# Fitting a nanobody to a mixed polar and nonpolar site on eS17

The binding site on small ribosomal subunit protein eS17 mixes aliphatic, aromatic and charged side chains across helical surfaces and a short loop. A binder must match this uneven shape while compensating any polar group that it removes from water. Here a script mutates a nanobody, and each mutant is compared with the parent, the best design up to that point. All structures and binding outcomes come from prediction, and none has been measured.

Target sequence: MGKVRINVVKRTARKLLQMYPDLFTRDFEHNKKVVSQLIEVNSKKLRNQIAGYITHLKKVEERRQKVELREEYL

Starting nanobody: EVQLLESGGGLVQPGGSLRLSCAASGFTFSRGIMSWVRQAPGKGPEWVSGIFGNGNYKYYADSVKGRFTISRDNSKNTLYLQMNSLRAEDTAVYYCARIDPISIGEPHFKEYRGQGTLVTVSS

The two are predicted to dock like this:
């Protein structure tokens, strides 16, 4: 199950975000639907993992932007 | 051969409406994602709206929510964008775009974009 499948999930998620940053949001259910239209995969687990990692990266980016704005005003 | 041909652009006053069309061929129109992307003079591309292959899921950039409606007619292989309550900041060349589905691990996404149609919102 291991790290090889997790690495494919992370690489796919990052590539999708790099290529199509505007198609994804902070909403997991939306991101799950978008991934299902772009990636042909038989495993619901893999699709959900890709969508989950995309959702995570979107939330991280928002937190980073908030920190940067706060530092600008200090 | 994938072909996307936009039409319906023009000059319109603020608060007005326009409907854009995109005639599509060379792929399975009912699969993948179709979208509208716009590019204002001197700016980079901005994604506007997307629609899934069967037309059941539509989504929009925050800047156009409530004003623009994406739709499609599979019998005519045509994508539409209804634009209402237009503002000066909506002035741009509007492009129809297509993203084909790929297998997991595939190194290249395939995306296509038409020639664009100019929308000018000005008094």
């Amino acid at each position: 199950m291991g790290k090889v499948r997790i690495n494919v999930v992370k690489r796919t998620a990052r590539k999708l975000l790099q290529m199509y940053p505007d198609l994804f949001t902070r909403d997991f259910e939306h991101n799950k639907k978008v991934v299902s239209q772009l990636i042909e995969v038989n495993s619901k687990k893999l699709r959900n993992q890709i969508a989950g990692y995309i959702t995570h990266l979107k939330k991280v980016e928002e937190r980073r932007q908030k920190v940067e704005l706060r530092e600008e005003y200090l | 051969e994938v072909q996307l041909l936009e039409s319906g652009g023009g000059l319109v006053q603020p608060g007005g409406s326009l409907r854009l069309s995109c005639a599509a061929s060379g792929f399975t129109f009912s699969r993948g994602i179709m979208s509208w992307v716009r590019q204002a003079p001197g700016k980079g591309p901005e994604w506007v709206s997307g629609i899934f292959g069967n037309g059941n899921y539509k989504y929009y950039a925050d800047s156009v929510k409530g004003r623009f409606t994406i739709s499609r007619d599979n019998s005519k292989n045509t994508l539409y964008l209804q634009m209402n309550s237009l503002r000066a900041e909506d002035t741009a060349v509007y492009y129809c775009a297509r993203i084909d589905p790929i297998s997991i691990g595939e190194p290249h996404f395939k995306e296509y974009r038409g020639q664009g149609t100019l929308v000018t919102v000005s008094s």

Numbering is sequential along each chain and follows no antibody scheme. Of the nanobody's three binding loops, CDR1 initially lies by target Gln37, Leu38 and Glu40, and CDR2 along the helix from His30 to Gln37. CDR3 pairs with the target backbone at Leu38 and Glu40 and extends toward Val8 and Tyr20.

## Gly32 to Glu, Ile33 to Thr, Ser103 to Asn

Nanobody Ile33 rests on target Gln37 and Leu38, while Gly32 and Ser103 only graze the target. With these mutations, predicted binding comes out weaker than for the parent. No reliable pose emerges, so any cost of making position 33 smaller and more polar is conjecture.

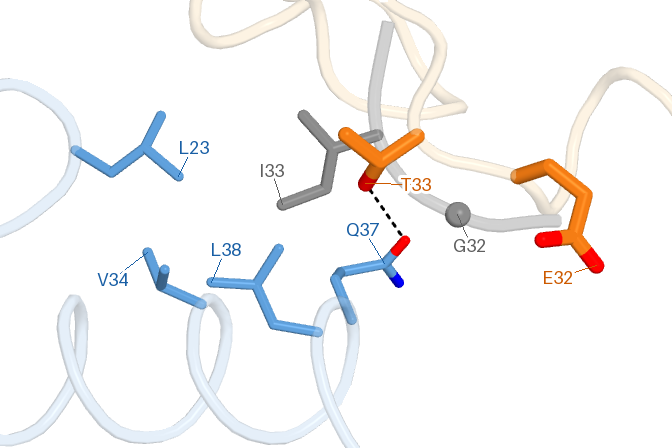
Ile33 to Thr and Gly32 to Glu near target Gln37 and Leu38, with old side chains gray, new ones orange and target residues blue. Here and below, any dashes link polar atoms that lie close in one sampled model; a bond that most other predictions lack is treated as absent in the text.

## Ile33 to Pro, Ile104 to Trp

Ile33 changes together with Ile104, which occupies a nonpolar pocket of target Val8, Ile39, Val41, Leu46 and Ile50. Checked in silico, the pair looks like a downgrade. The mutant cannot be placed confidently; proline may distort CDR1, or tryptophan may be too large for the pocket.

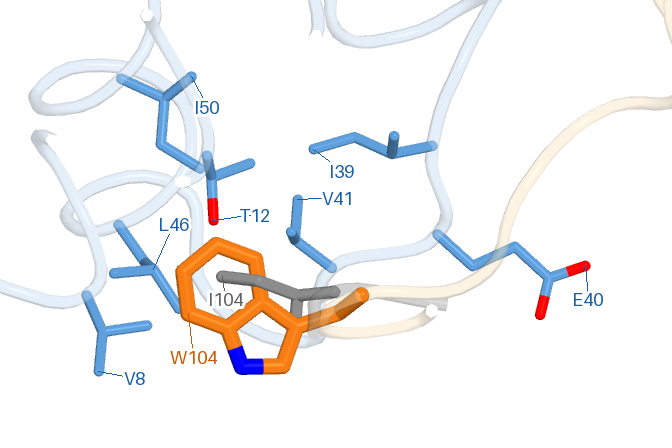
Ile104 to Trp among target Val8, Ile39, Val41, Leu46 and Ile50.

## Phe52 to Gln, Tyr59 to Asn

In CDR2, Phe52 covers target Lys33, Val34 and Gln37, and Tyr59 meets target Leu23 and His30. The prediction for two amides in their place: a worse binder. The pose is uncertain, but lost nonpolar surface is a plausible cause.

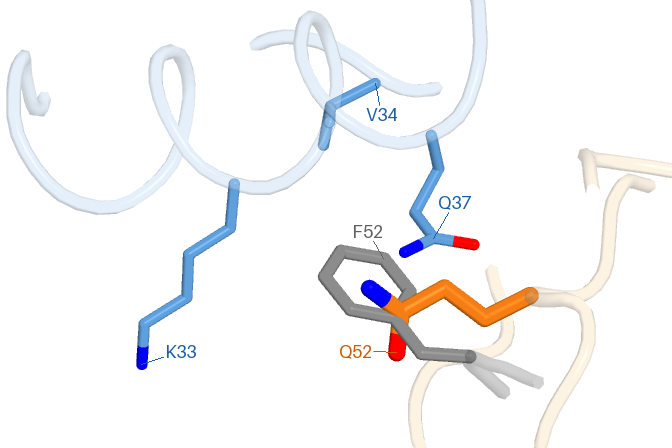
Phe52 to Gln beside target Lys33, Val34 and Gln37.

## Arg31 to Lys, Ile102 to Val, Ser103 to Pro

Arg31 forms a salt bridge with target Glu40, which Ser103 skims. Ile102 touches target Ile39 and makes backbone hydrogen bonds with Leu38 and Glu40. The net result is improved predicted binding, and this mutant becomes the parent.

Val102 keeps both backbone bonds, but the salt bridge and Ile39 contact disappear, so the contacts do not explain the gain. Proline may hold CDR3 nearer its bound shape, although its contribution is not isolated.

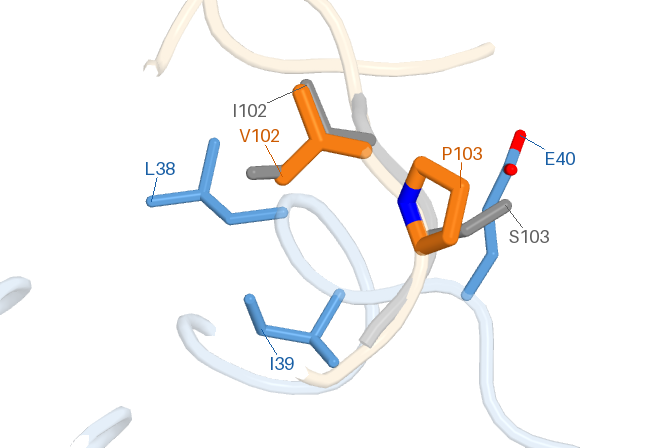
Ile102 to Val and Ser103 to Pro along target Leu38, Ile39 and Glu40.

## Val102 to Leu, Phe109 to Thr

Val102 pairs with the target backbone, while Phe109 lies against target Lys15, Leu16, Met19, Tyr20 and Ile39. Introducing these mutations is predicted to lower binding sharply. Leu102 keeps the pairing, but Thr109 offers only a hydrogen bond to target Tyr20, and nanobody Pro101 and Ile104 lose contacts. A small polar group probably cannot replace the ring's broad coverage.

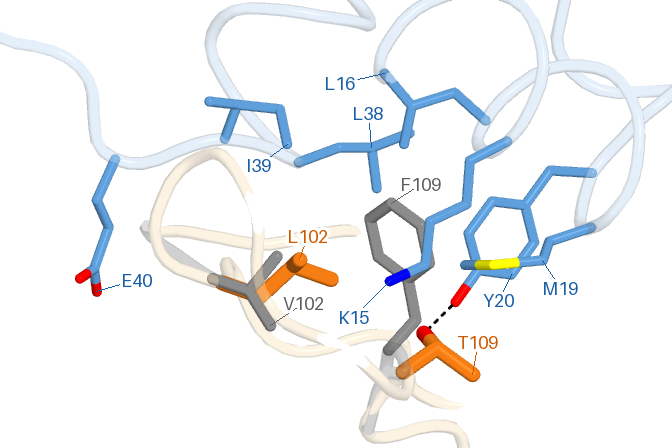
Phe109 to Thr and Val102 to Leu with target Lys15, Leu16, Met19, Tyr20 and Ile39.

## Ile33 to Met, Tyr59 to Ser

In this parent, Ile33 contacts target Gln37 and Leu38, and Tyr59 contacts target Thr25 and His30. With both replaced, computed binding comes out weaker. Met33 shifts to target Leu23, Ser59 makes no lasting contact, and nanobody Pro101 leaves Leu38. A new hydrogen bond from the Gly105 backbone to target Thr12 apparently fails to offset the lost packing.

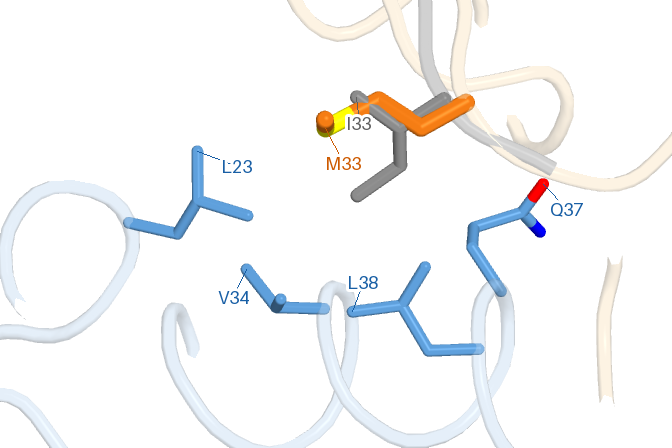
Ile33 to Met near target Leu23, Val34, Gln37 and Leu38.

## Tyr57 to Asp, Val102 to Ile

Tyr57 leans on target Lys33, and Val102 engages through its backbone. Assessed computationally, this mutant looks like a step down. Asp57 gains a salt bridge with Lys33, and Ile102 regains target Ile39. An exposed ion pair may be worth less than aromatic packing, though the return to isoleucine could also contribute.

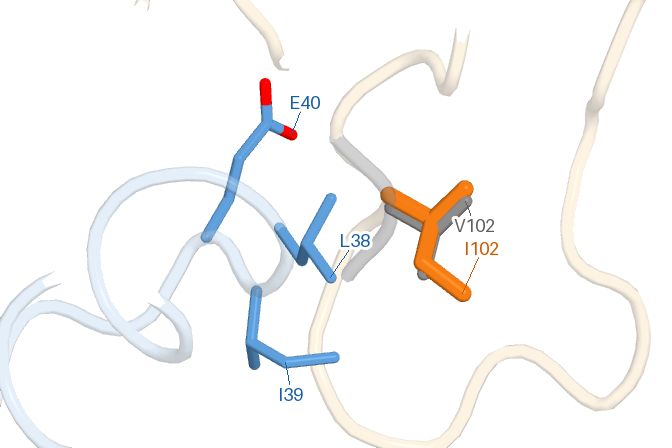
Val102 to Ile beside target Leu38, Ile39 and Glu40.

## Asp100 to Leu, Pro101 to Ser

Asp100 scarcely reaches target Leu38, whereas Pro101 sits against Leu38 and Glu40. The modelled outcome: a worse binder. Leu100 stays peripheral, Ser101 keeps the packing and hydrogen-bonds to Glu40, and the Gly105 backbone bonds to target Arg11. These contacts leave the decline unexplained; greater loop flexibility is one possibility.

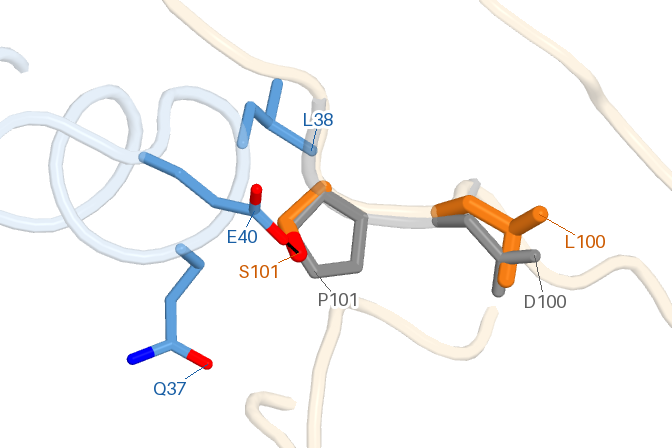
Pro101 to Ser and Asp100 to Leu near target Gln37, Leu38 and Glu40.

## Ile99 to Tyr, Pro101 to Ser, Ile104 to Asp

Ile99 spans target Tyr20 and Leu38, Pro101 adjoins the target loop, and Ile104 sits in the nonpolar pocket. Overall, predicted binding is far poorer, with no dependable pose. Burying aspartate among hydrocarbon side chains would be costly, but the other mutations may share responsibility.

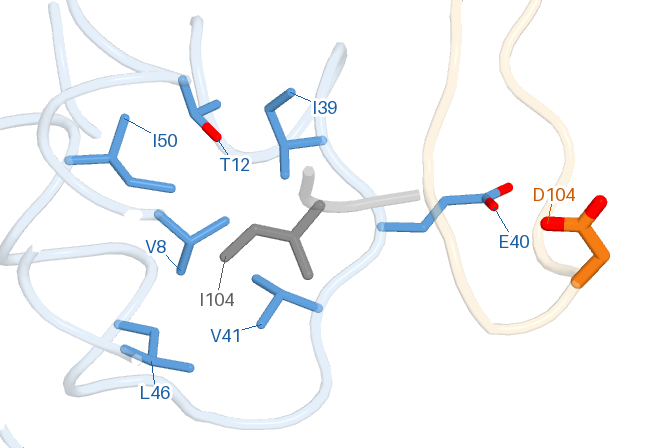
Ile104 to Asp, laid onto the parent's pose, among target Val8, Ile39, Val41, Leu46 and Ile50.

## Pro101 to Val, Gly105 to Ser

Pro101 contacts target Leu38 and Glu40, and Gly105 brushes target Val8, Arg11 and Thr12. Introducing valine and serine is expected to lower binding. Val101 now makes backbone bonds with Leu38 and Glu40 and touches target Ile39, while nanobody Ile104 loses target Ile50. This suggests a shifted CDR3 that fills the pocket less well.

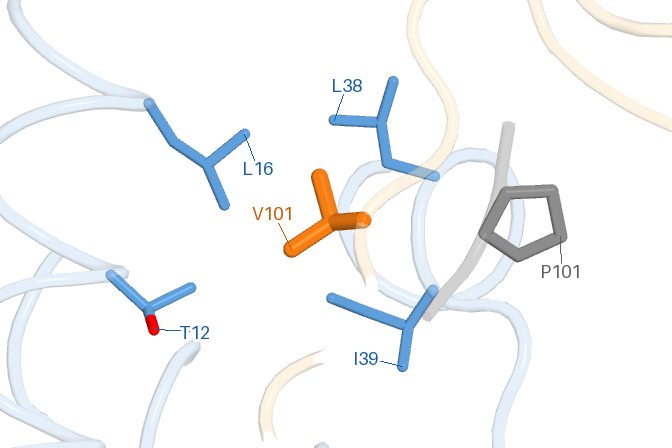
Pro101 to Val, with the parent laid onto the new pose, near target Thr12, Leu16, Leu38 and Ile39.

## Gly53 to Asn, Val102 to Lys

Both residues hydrogen-bond through their backbones, Gly53 to target Gln37 and Val102 to target Leu38 and Glu40. With these mutations, modelled binding comes out weaker. The bonds persist and Asn53 adds packing against Gln37, but nanobody Pro101 loses Leu38. That loss, or the cost of partly desolvating lysine, may be responsible.

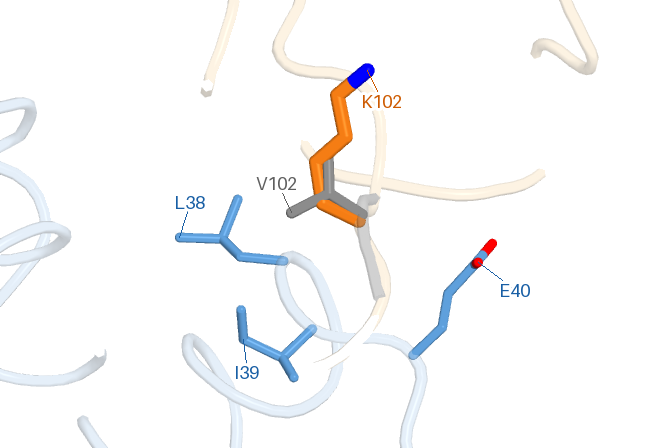
Val102 to Lys alongside target Leu38, Ile39 and Glu40.

## Ile99 to Pro, Pro101 to Ala, Pro103 to Tyr

Ile99 and Pro101 both rest on target Leu38, and Pro103 lightly touches target Glu40. Evaluated in silico, the combination looks like a downgrade. Pro99 adds target Leu23 and Ala101 bonds to the Leu38 backbone, but Val102 loses that bond, and Ile104 loses target Ile39 and Glu40. Relocating proline probably disturbs the alignment of the two backbones.

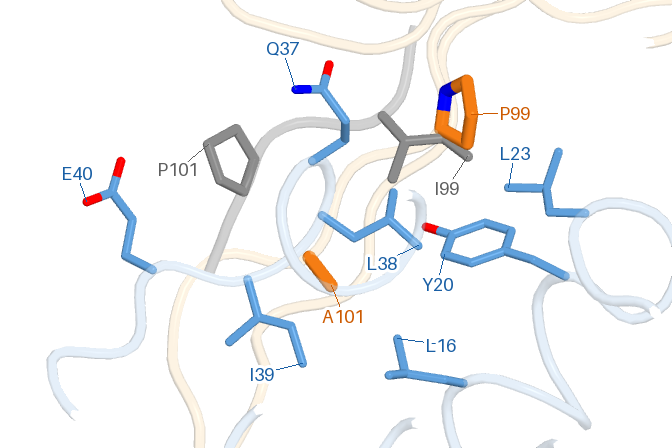
Ile99 to Pro and Pro101 to Ala near target Tyr20, Leu23, Leu38 and Glu40.

## Tyr59 to Met, Ile104 to Phe

Tyr59 lies on target Thr25 and His30, and Ile104 holds the pocket. The computed verdict: a better binder, which becomes the parent. Met59 contacts target Leu23 and His30, while Phe104 retains the pocket contacts and the backbone bond to target Glu40, and also reaches Val9. The ring may fill the pocket more completely, although methionine could share the credit.

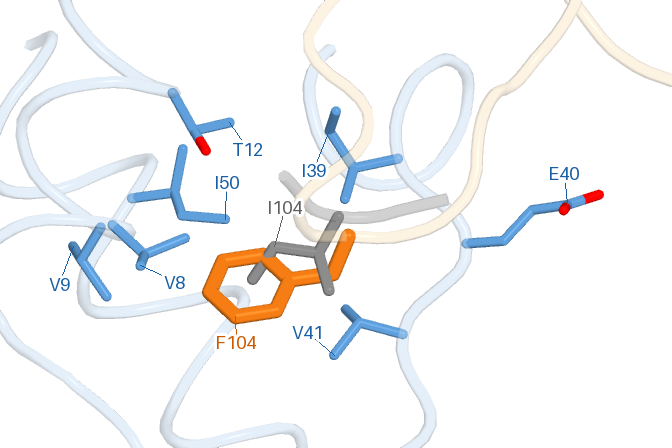
Ile104 to Phe among target Val8, Val9, Ile39, Val41 and Ile50.

## Gly32 to Asn, Val102 to Met

Gly32 makes marginal contact with target Gln37, and Val102 pairs with the target backbone. The net effect is much poorer predicted binding. Met102 preserves the pairing, but Asn32 has no stable partner, Pro101 loses target Leu38, and Phe104 loses target Val9. Larger side chains may displace both loops, though these modest changes hardly explain so large a decline.

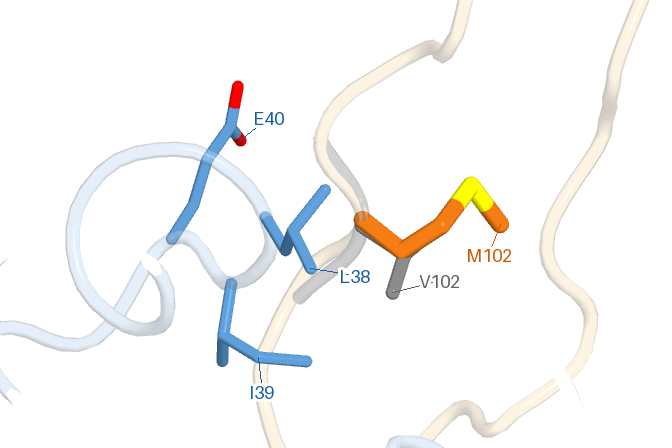
Val102 to Met beside target Leu38, Ile39 and Glu40.

## Phe52 to Leu, Ile99 to Leu

Phe52 covers target Lys33, Val34 and Gln37, while Ile99 bridges target Tyr20 and Leu38. Introducing both leucines is predicted to raise binding, and the mutant becomes the parent.

Leu99 keeps the same partners, Leu52 gives up Val34, and Phe109 loses target Ile39. However, nanobody Gly32 and Asn54 gain backbone hydrogen bonds to Gln37, and Asn54 also presses against it. A smaller residue at 52 may let CDR1 and CDR2 close around this glutamine, but neither leucine is tested alone.

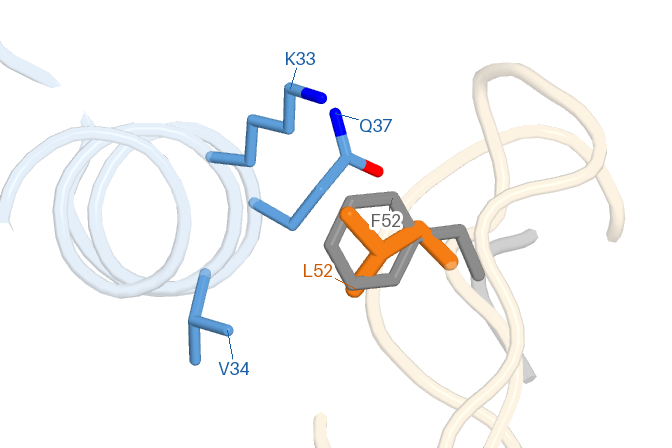
Phe52 to Leu near target Lys33, Val34 and Gln37.

## Pro103 to Leu, Gly105 to His, Pro107 to Glu

Pro103 and Gly105 graze target Glu40 and Val8 respectively, and the Pro107 backbone bonds to target Lys15. With all three replaced, predicted binding comes out far weaker. Leu103 and His105 touch their neighbours more fully and Phe109 regains target Ile39, but the Lys15 bond disappears, Asn54 leaves target Gln37, and Phe104 leaves target Val9. The prolines and glycine probably help maintain the shape of CDR3.

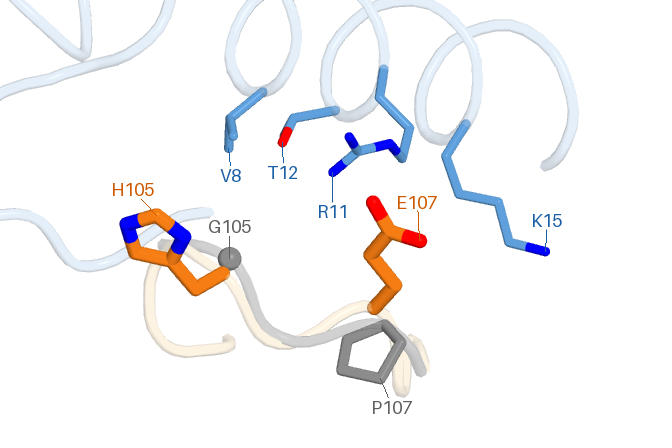
Pro107 to Glu and Gly105 to His near target Val8, Arg11, Thr12 and Lys15.

## Phe29 to Ser, His108 to Pro

Phe29 has no persistent target contact, and His108 only skims target Lys15. Checked computationally, the pair looks like a step down. Neither new residue engages the target. Despite small gains elsewhere, Pro107 and Asn54 lose their bonds to target Lys15 and Gln37, and Met59 loses target Leu23. The original residues may support the loops indirectly.

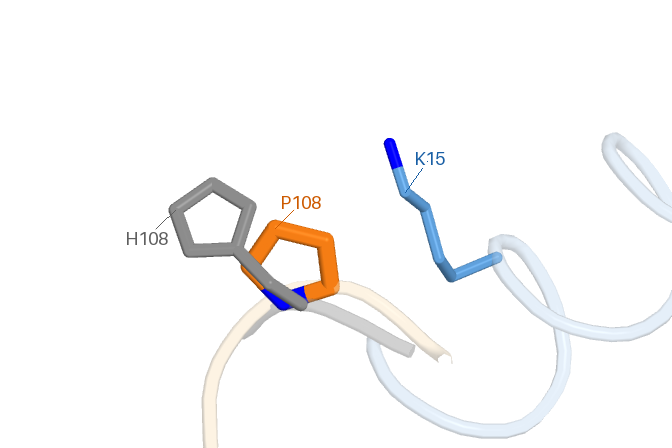
His108 to Pro beside target Lys15.

## The resulting design and the preferences of the site

The best design carries Arg31 to Lys, Phe52 to Leu, Tyr59 to Met, Ile99 to Leu, Ile102 to Val, Ser103 to Pro and Ile104 to Phe. It is predicted to bind far better than the starting nanobody, with moderate confidence in the modelled interface.

Final nanobody: EVQLLESGGGLVQPGGSLRLSCAASGFTFSKGIMSWVRQAPGKGPEWVSGILGNGNYKMYADSVKGRFTISRDNSKNTLYLQMNSLRAEDTAVYYCARLDPVPFGEPHFKEYRGQGTLVTVSS

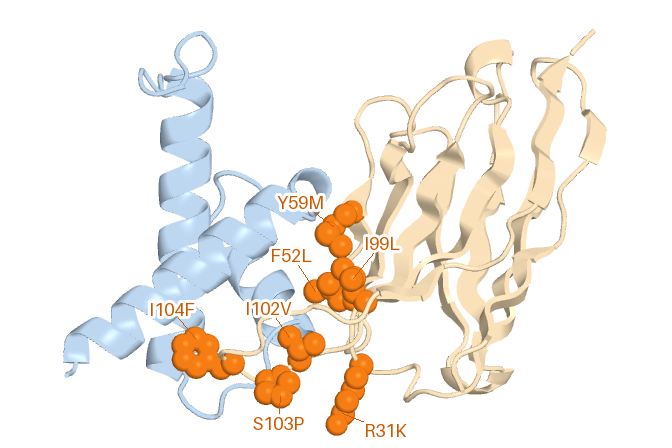
The final complex, with the target pale blue, the nanobody pale orange and side chains that differ from the start as orange spheres.

The predictions favor nonpolar anchors around a backbone pairing with target Leu38 and Glu40. In CDR3, Phe104 fills the pocket around target Val8, Val41 and Ile50, Phe109 covers target Leu16, Met19 and Tyr20, and Leu99 bridges target Tyr20 and Leu38. A compact valine suits position 102, with prolines at 101, 103 and 107 and glycine at 105 probably shaping the loop.

Elsewhere in the nanobody, the models favor nonpolar side chains at 33, 52 and 59, tyrosine at 57, and glycines at 32 and 53, whose backbones join that of Asn54 in bonding to target Gln37. Framework Trp47, never varied, rests on target Asp22 and Leu23.

The predictions disfavor small polar or charged replacements for the anchors, longer side chains at 102, and new polar contacts gained at the expense of packing or loop shape. Because every mutant combines several mutations, each preference for a single position remains an inference.